# An antibody Fv against a DUF1508 domain protein

The target, a DUF1508 domain-containing protein from Rhizocola hellebori: MAGIGPTGWTLEGRWWNGAYGRIARRDMWLYTNGYVWRVEARQGDGDAAVWSKQFTSEQLARELAAQMMARSGDQWRDLTSLVQSPPTAGR

The starting Fv: VH: EVQLQQPGPVLVKPGPSVKISCKASGFTFTSRLMHWVKQSHGKSLEWIGLVNINSGYTYYNQQFKGKATLTVDTSSSTAYMDLNSLTSEDSAVYYCTRTLHSGEPKIVWGTGTTVTVSS VL: QIVLTQSPALMAASPGEKVTITCSVSSSDSDNIIHWYQQKSETSPKPWIYGTSNLHSGVPVRFSGSGSGTSYSLTISSMEAEDAATYYCQQVNSVPLTFGGGTKLEIK

Predicted complex (target, then binder):
Amino acid sequence: MAGIGPTGWTLEGRWWNGAYGRIARRDMWLYTNGYVWRVEARQGDGDAAVWSKQFTSEQLARELAAQMMARSGDQWRDLTSLVQSPPTAGR
Amino acid sequence: EVQLQQPGPVLVKPGPSVKISCKASGFTFTSRLMHWVKQSHGKSLEWIGLVNINSGYTYYNQQFKGKATLTVDTSSSTAYMDLNSLTSEDSAVYYCTRTLHSGEPKIVWGTGTTVTVSS
Amino acid sequence: QIVLTQSPALMAASPGEKVTITCSVSSSDSDNIIHWYQQKSETSPKPWIYGTSNLHSGVPVRFSGSGSGTSYSLTISSMEAEDAATYYCQQVNSVPLTFGGGTKLEIK
């Protein structure tokens, strides 16, 4: 599960604006610990969020992420399935 | 109505293990994380860890690594906690708990399982 | 890990009195999210306040939650006998999750 959120959190969404480089690239992350949903905007290849917001509601978190992506005008690509692996049964 | 059903009280001897179930009913399909909490008699609550019911991913409070093992049976939406090498310090009420997210969060706690470890 | 310190550990209030229970958080981080639980004898904790200030369904409006940074509180504007219980705070935005030690509130 490389490139996902902090230990003790699970990644529930990741989107990429399709741009390259430290200035143009934007990623949107969504992750949770079951009580809190975090939306993070990231720029370039850096590990730090440019911006983040926390919600106790999954719906509000997903709505914010969608609004931010829609306002950008970019063609966002959903990378969620590429960075998640289904569990191996019985582990 | 969503409920988390846990077994009733158990009395066990020191040394072996005990496995506690947490079965969801009235389940909604929003968040799949189940948390476990220990409450020692007359004391505060301690977070044990979490399990993702869909993926089986677990994360433990350091204090409970090696003591507790969290598992799931995804076909029945049942979470389990296994406590090994029981001592009297494991005597407590154990809760499963989760948050349902379809709008306003709704926190649900299990019925609690009292474990008494007695020599 | 974040330590939550509740104060007072034990208190009593007469009917009609204003009650304030505090929860101090050891972290200097400003992004704490606090849940509150009410627990009566022999029962599971009941969700009471979530997201620092939002009342769970069925919680009387005499209850409120507030705070920011490292200082949070649960307030009862006018104590009623049914409010006698133990109250716990929990921080929910840092892993490991942690709880306060509890405040036992008794009716005079």

The site centres on the target's Asn33–Gly34–Tyr35 loop. On one side lie Thr7 to Thr10; on the other, Thr56 and Ser57 lead into a helix bearing Glu58, Gln59, Leu60 and Glu63. Antibody residues are marked VH or VL and numbered sequentially along each chain; unmarked residues are the target's.

All structures and binding effects here come from computation, not measurement. Each trial is compared with the working design, the best so far, which is initially the starting Fv.

## CDR-H1 and CDR-H2

Problem: Is predicted binding gained or reduced with VH H35Y?

Solution: Greatly reduced. VH His35 hydrogen-bonds to the backbone of Asn33 and packs against Tyr35. With tyrosine, no reliable pose emerges. The longer side chain probably cannot fit where histidine meets the loop.

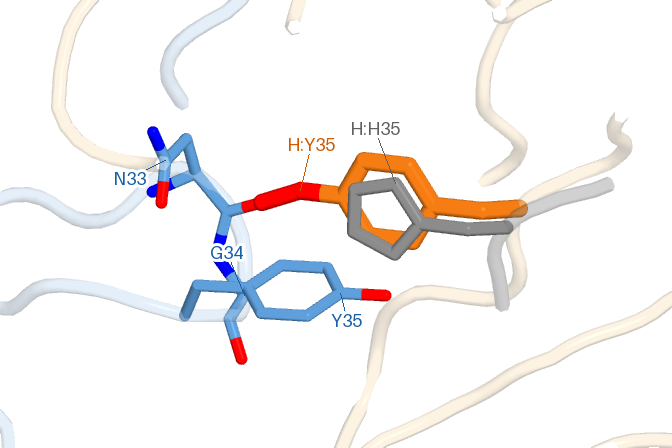
VH H35Y near target Asn33, Gly34 and Tyr35, with the old side chain gray, the new one orange and target residues blue. Dashes in these pictures mark polar contacts in a single prediction; the discussion ignores those that don't recur across predictions.

Problem: What does VH Y59W do to predicted binding?

Solution: It weakens binding. Tryptophan lies against Thr7 and Gly8 as tyrosine did, but nearby VH Tyr57 loses its hydrogen bond to the Gly8 backbone. The wider ring may disturb that neighbour while adding no partner of its own.

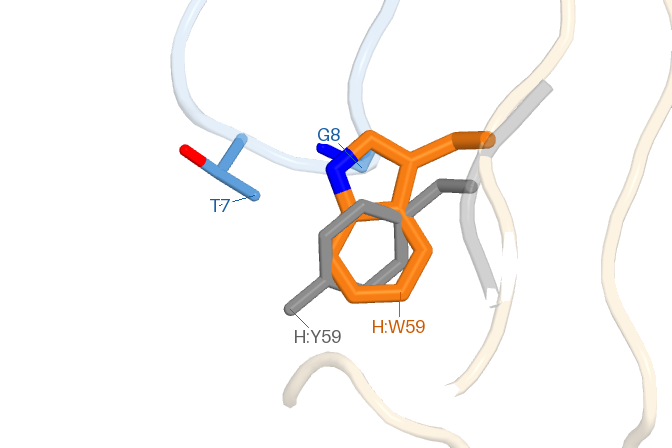
VH Y59W beside target Thr7 and Gly8.

Problem: What is the predicted binding consequence of VH L33H?

Solution: None. Histidine keeps leucine's packing on Thr32, Asn33 and Gly34, and adds hydrogen bonds to Thr10 and the Gly34 backbone. However, VH Thr99 loses its own bond to Gly34, so the gains and the loss may cancel. We keep leucine.

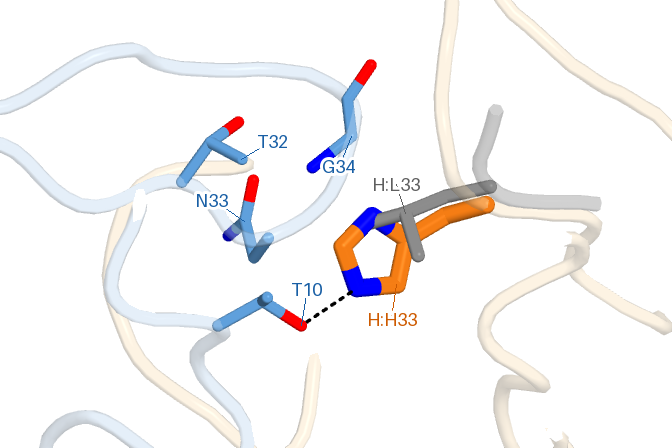
VH L33H with target Thr10, Thr32, Asn33 and Gly34.

Problem: Does VH N54G raise or lower predicted binding?

Solution: Neither; it is essentially unchanged. VH Asn54 only grazes Pro87, and glycine only grazes Pro87 and Thr88, so this position seems peripheral. Elsewhere, the VH Ser102 backbone gains a hydrogen bond to Ser57 while VH Pro105 loses contact with Thr56. The replacement is not kept.

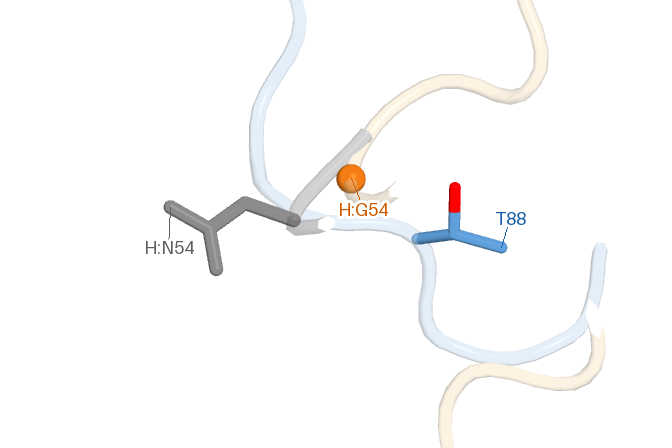
VH N54G near target Thr88.

## Around the target's Gly8 and Gly34 loops

Problem: What does VH H35Y + VL N93R do to predicted binding?

Solution: It weakens binding. Originally, VH His35 bonds to Asn33 and the VL Asn93 backbone bonds to Arg38; the variant has no dependable pose. Since VH H35Y was harmful alone, it is the likely cause. The decline is smaller this time, but no contacts are available to explain why.

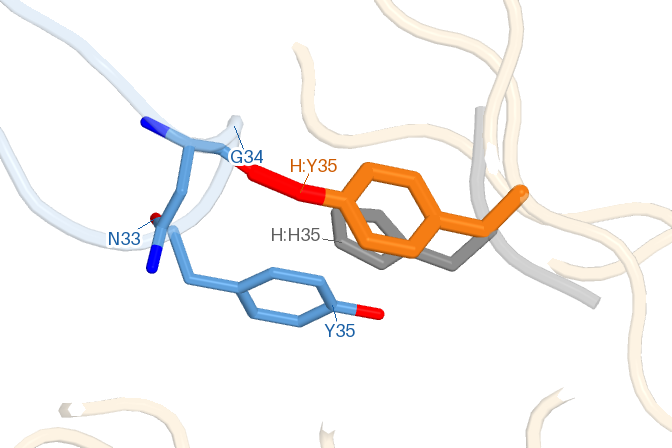
The VH H35Y replacement of this pair, with target Asn33, Gly34 and Tyr35.

Problem: Briefly, what is the predicted binding consequence of VH Y59L?

Solution: A steep decline. VH Tyr59 rests on Thr7 and Gly8, whereas leucine yields no convincing complex. Glycine leaves its backbone exposed, and a flat ring probably covers that surface better than a branched side chain. Given the tryptophan result, ring size seems to matter too.

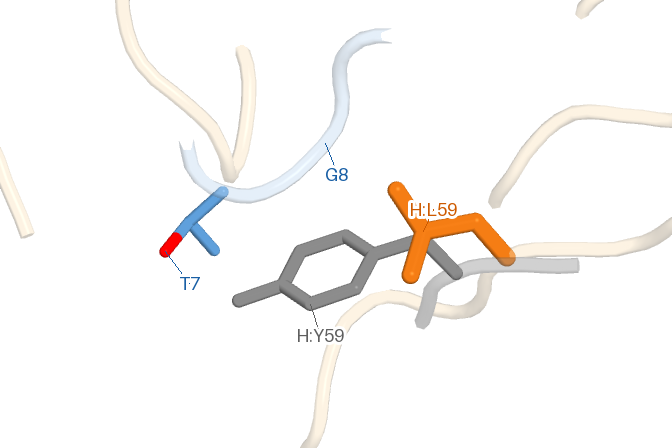
VH Y59L beside target Thr7 and Gly8.

Problem: Is predicted binding gained or reduced with VH T99I?

Solution: Sharply reduced. VH Thr99, in CDR-H3, hydrogen-bonds to the Gly34 backbone, and with isoleucine the pose becomes uncertain. Isoleucine has threonine's branching but is larger and lacks the hydroxyl, so it may crowd the loop while leaving a backbone group unpaired.

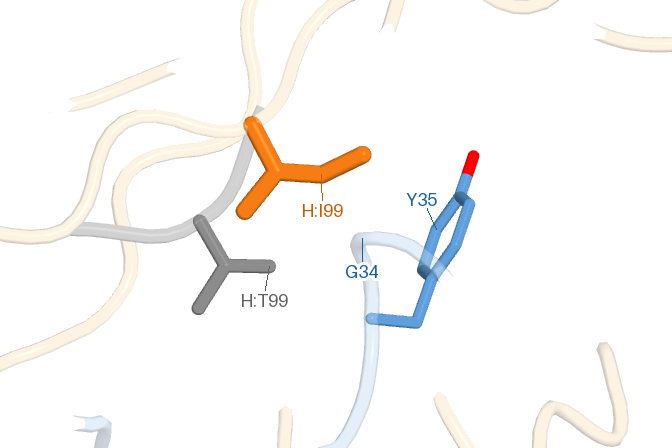
VH T99I near target Gly34 and Tyr35.

Problem: What does VH L33F + T99P do to predicted binding?

Solution: It weakens binding severely. VH Leu33 and VH Thr99 both meet Gly34, and replacing them leaves no trustworthy pose. Phenylalanine adds bulk, while proline removes the hydroxyl and constrains the backbone. Either could be responsible, and this trial cannot separate them.

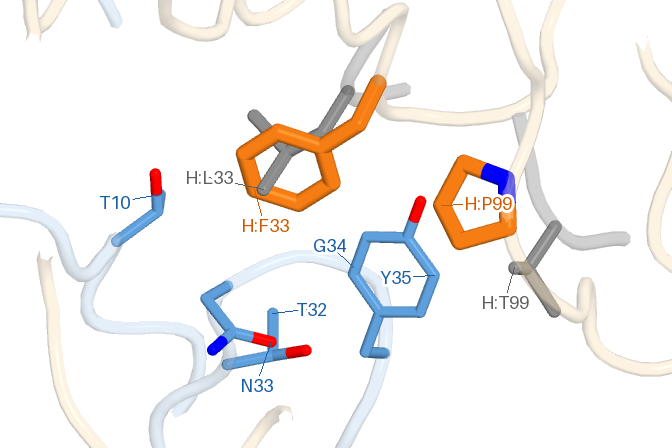
VH L33F + T99P with target Thr10 and Thr32 through Tyr35.

Problem: What is the predicted binding consequence of VL V92G?

Solution: Decline. Glycine preserves this CDR-L3 position's backbone hydrogen bond to Asn33 but loses valine's packing on Tyr35. Other contacts shift: VH Ile107 reaches Tyr35, VL Ile33 reaches Phe55, and VH Leu33 trades Gly34 for Thr10. These apparently do not make up for the missing valine.

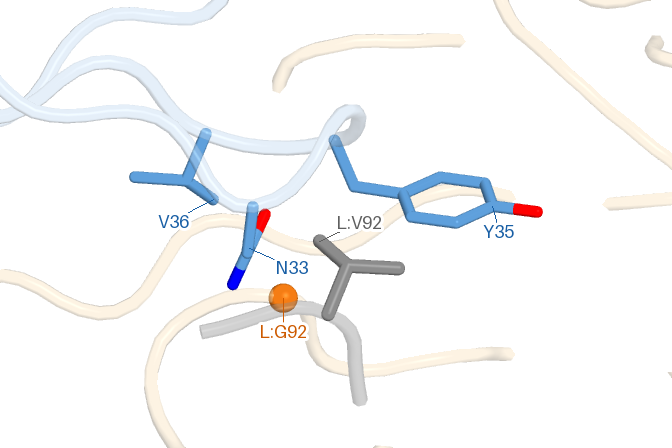
VL V92G with target Asn33, Tyr35 and Val36.

Problem: Does VH L33Y raise or lower predicted binding?

Solution: It lowers it greatly. Leucine fits against Thr32, Asn33 and Gly34, but tyrosine gives no credible pose. Histidine was tolerated here, so size is a likelier problem than polarity. That would also fit the earlier variant containing phenylalanine.

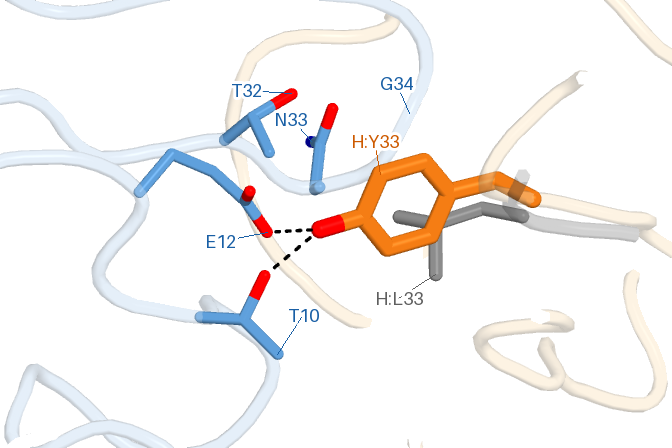
VH L33Y with target Thr10, Glu12, Thr32, Asn33 and Gly34.

## CDR-H3 and the target helix

Problem: What does VH G103Y do to predicted binding?

Solution: It strengthens binding. VH Gly103 offers only a backbone hydrogen bond to Ser57. Tyrosine keeps it, packs along Gln59, Leu60 and Glu63, and hydrogen-bonds to Glu63. The VH Ser102 backbone also gains a bond to Ser57. A ring tipped with a hydroxyl seems well suited to this partly hydrophobic, partly polar helix face. The replacement enters the working design.

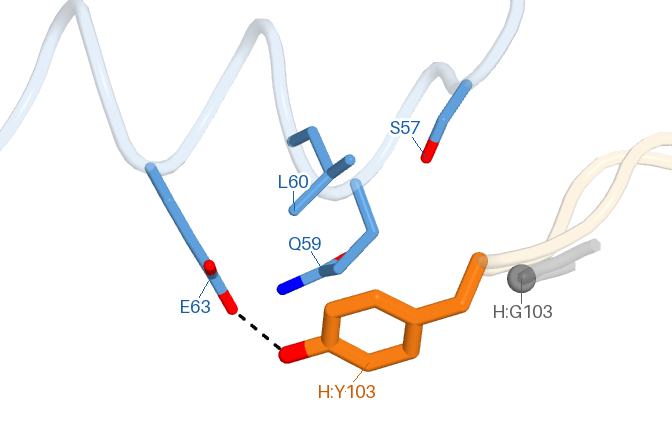
VH G103Y with target Ser57, Gln59, Leu60 and Glu63.

Problem: What is the predicted binding consequence of VH Y103E?

Solution: Decline. Glutamate retains the backbone bond to Ser57 but loses the helix packing and the bond to Glu63, whose negative charge may also repel it. This supports the idea that the tyrosine side chain itself provides the benefit, and it stays.

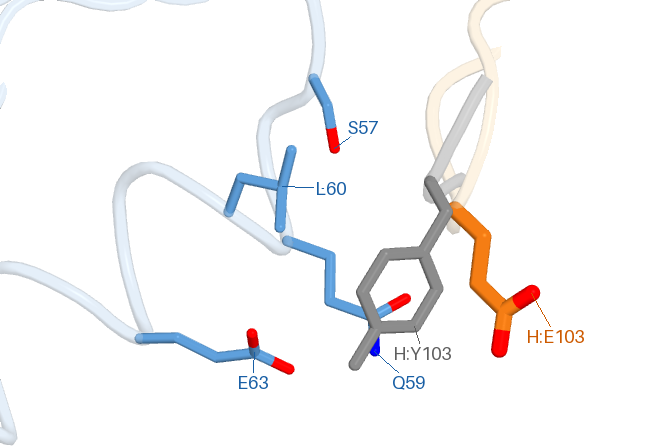
VH Y103E with target Ser57, Gln59, Leu60 and Glu63.

Problem: Is predicted binding gained or reduced with VH F29Y + S102G?

Solution: Gained. VH position 29 makes no consistent target contact with either ring. VH Gly102 keeps serine's backbone bond to Ser57 and adds backbone-to-backbone bonds with Glu58 and Gln59. Next door, VH His101 gains hydrogen bonds to Trp37 and the Gly34 backbone.

Glycine may let the loop settle closer to the start of the helix, where backbone groups lack partners within the helix. Neither replacement was tried alone, though, so the credit belongs to the pair, and both join the working design.

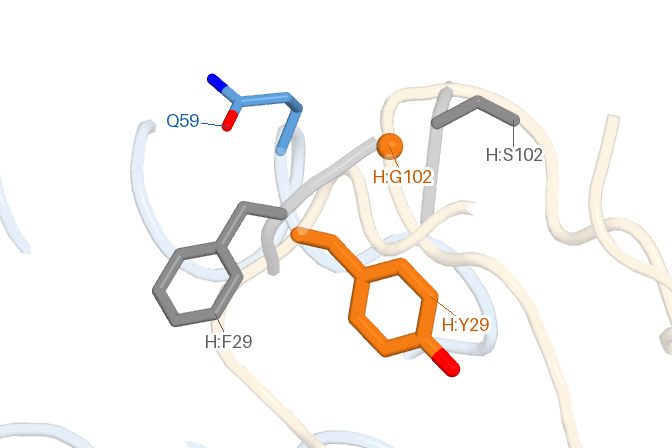
VH F29Y + S102G, with target Gln59.

Problem: What does VH G102L do to predicted binding?

Solution: It weakens binding drastically. Glycine's backbone bonds to Ser57, Glu58 and Gln59, while leucine leaves the complex without a well-defined pose. So close an approach probably has no room for a bulky side chain, or needs a backbone shape that glycine adopts more easily.

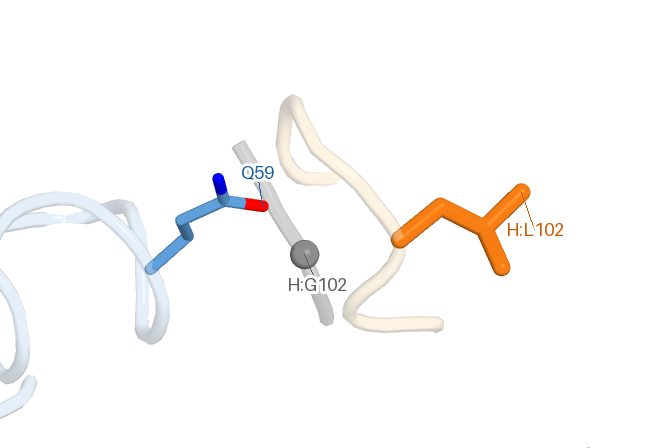
VH G102L near target Gln59.

Problem: Briefly, what is the predicted binding consequence of VH G102K?

Solution: A large decline. Of glycine's three partners, only Gln59 remains, and VH Tyr103 loses both its packing and its hydrogen bond with Glu63. A positive charge might look attractive near Glu58, but no salt bridge appears. As with leucine, fit seems decisive, so glycine stays.

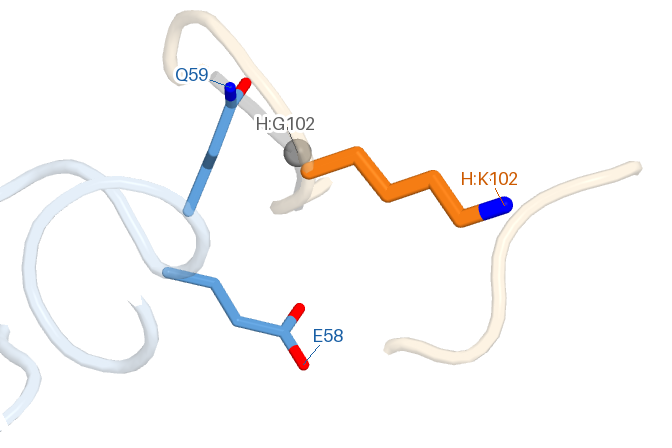
VH G102K near target Glu58 and Gln59.

## CDR-L3 and its neighbours

Problem: Does VH Y59F + VL N93Q raise or lower predicted binding?

Solution: Neither; it holds steady. Phenylalanine covers Thr7 and Gly8 as tyrosine did, suggesting that the ring matters more than the hydroxyl. VL Gln93 keeps the bond to Arg38, which uses the antibody's backbone and so need not depend on the side chain. The pair is not carried forward.

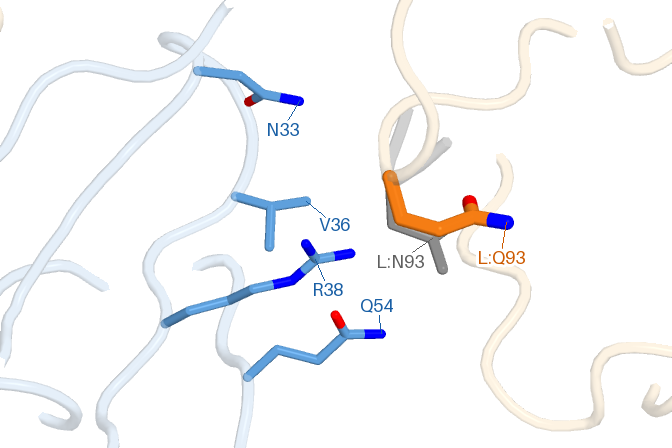
The VL N93Q replacement of this pair, with target Asn33, Val36, Arg38 and Gln54.

Problem: What does VL V95W do to predicted binding?

Solution: It strengthens binding. In the working design, VL Val95 only brushes Gly8, Trp9 and Asn33. Tryptophan packs against all three and hydrogen-bonds to the Thr7 backbone, so its broad ring and NH group appear to use space that valine left empty. VH Tyr57 also shifts its packing from Thr10 to Gly8, and VL Tyr50, in the framework, meets Thr56. We keep the replacement.

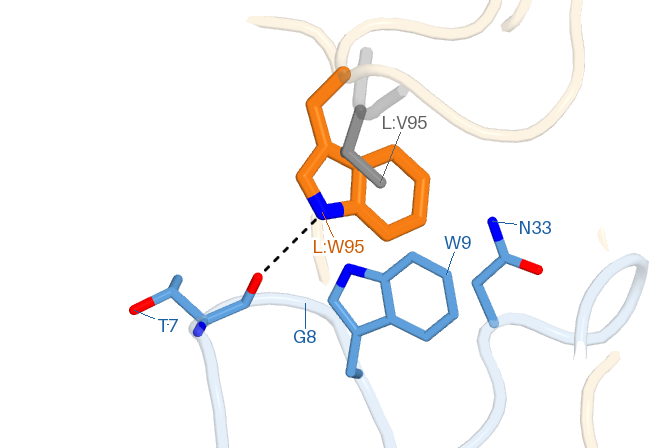
VL V95W with target Thr7, Gly8, Trp9 and Asn33.

## What this target wants

The best design carries VH F29Y + S102G + G103Y and VL V95W. It is predicted to bind far better than the starting Fv, with a confidently modelled interface.

Its sequence: VH: EVQLQQPGPVLVKPGPSVKISCKASGFTYTSRLMHWVKQSHGKSLEWIGLVNINSGYTYYNQQFKGKATLTVDTSSSTAYMDLNSLTSEDSAVYYCTRTLHGYEPKIVWGTGTTVTVSS VL: QIVLTQSPALMAASPGEKVTITCSVSSSDSDNIIHWYQQKSETSPKPWIYGTSNLHSGVPVRFSGSGSGTSYSLTISSMEAEDAATYYCQQVNSWPLTFGGGTKLEIK

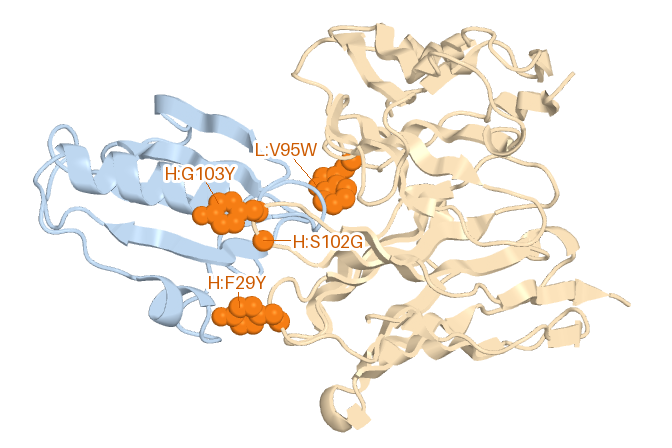
The final complex, with the target pale blue, the binder pale orange and side chains that differ from the start as orange spheres.

At the central Asn33–Tyr35 loop, the predictions favor a close fit: histidine at VH 35, a small hydrogen-bonding threonine at VH 99, leucine or histidine at VH 33, and valine at VL 92 to pack on Tyr35. Avoid tyrosine at VH 33 or 35, isoleucine at VH 99 and glycine at VL 92.

At the helix, they favor glycine at VH 102 for backbone pairing and tyrosine at VH 103 to cover Gln59 and Leu60 and bond to Glu63, with VH His101 reaching Trp37. Avoid bulk at VH 102 and glutamate at VH 103.

Along Thr7 to Trp9, they favor flat aromatic side chains sized to their positions: tryptophan at VL 95, and tyrosine or probably phenylalanine at VH 59, beside VH Tyr57's bond to Gly8. Avoid leucine and tryptophan at VH 59. Overall, the predictions favor adding rings where the target surface is loosely covered, while keeping side chains compact where the antibody already presses against it.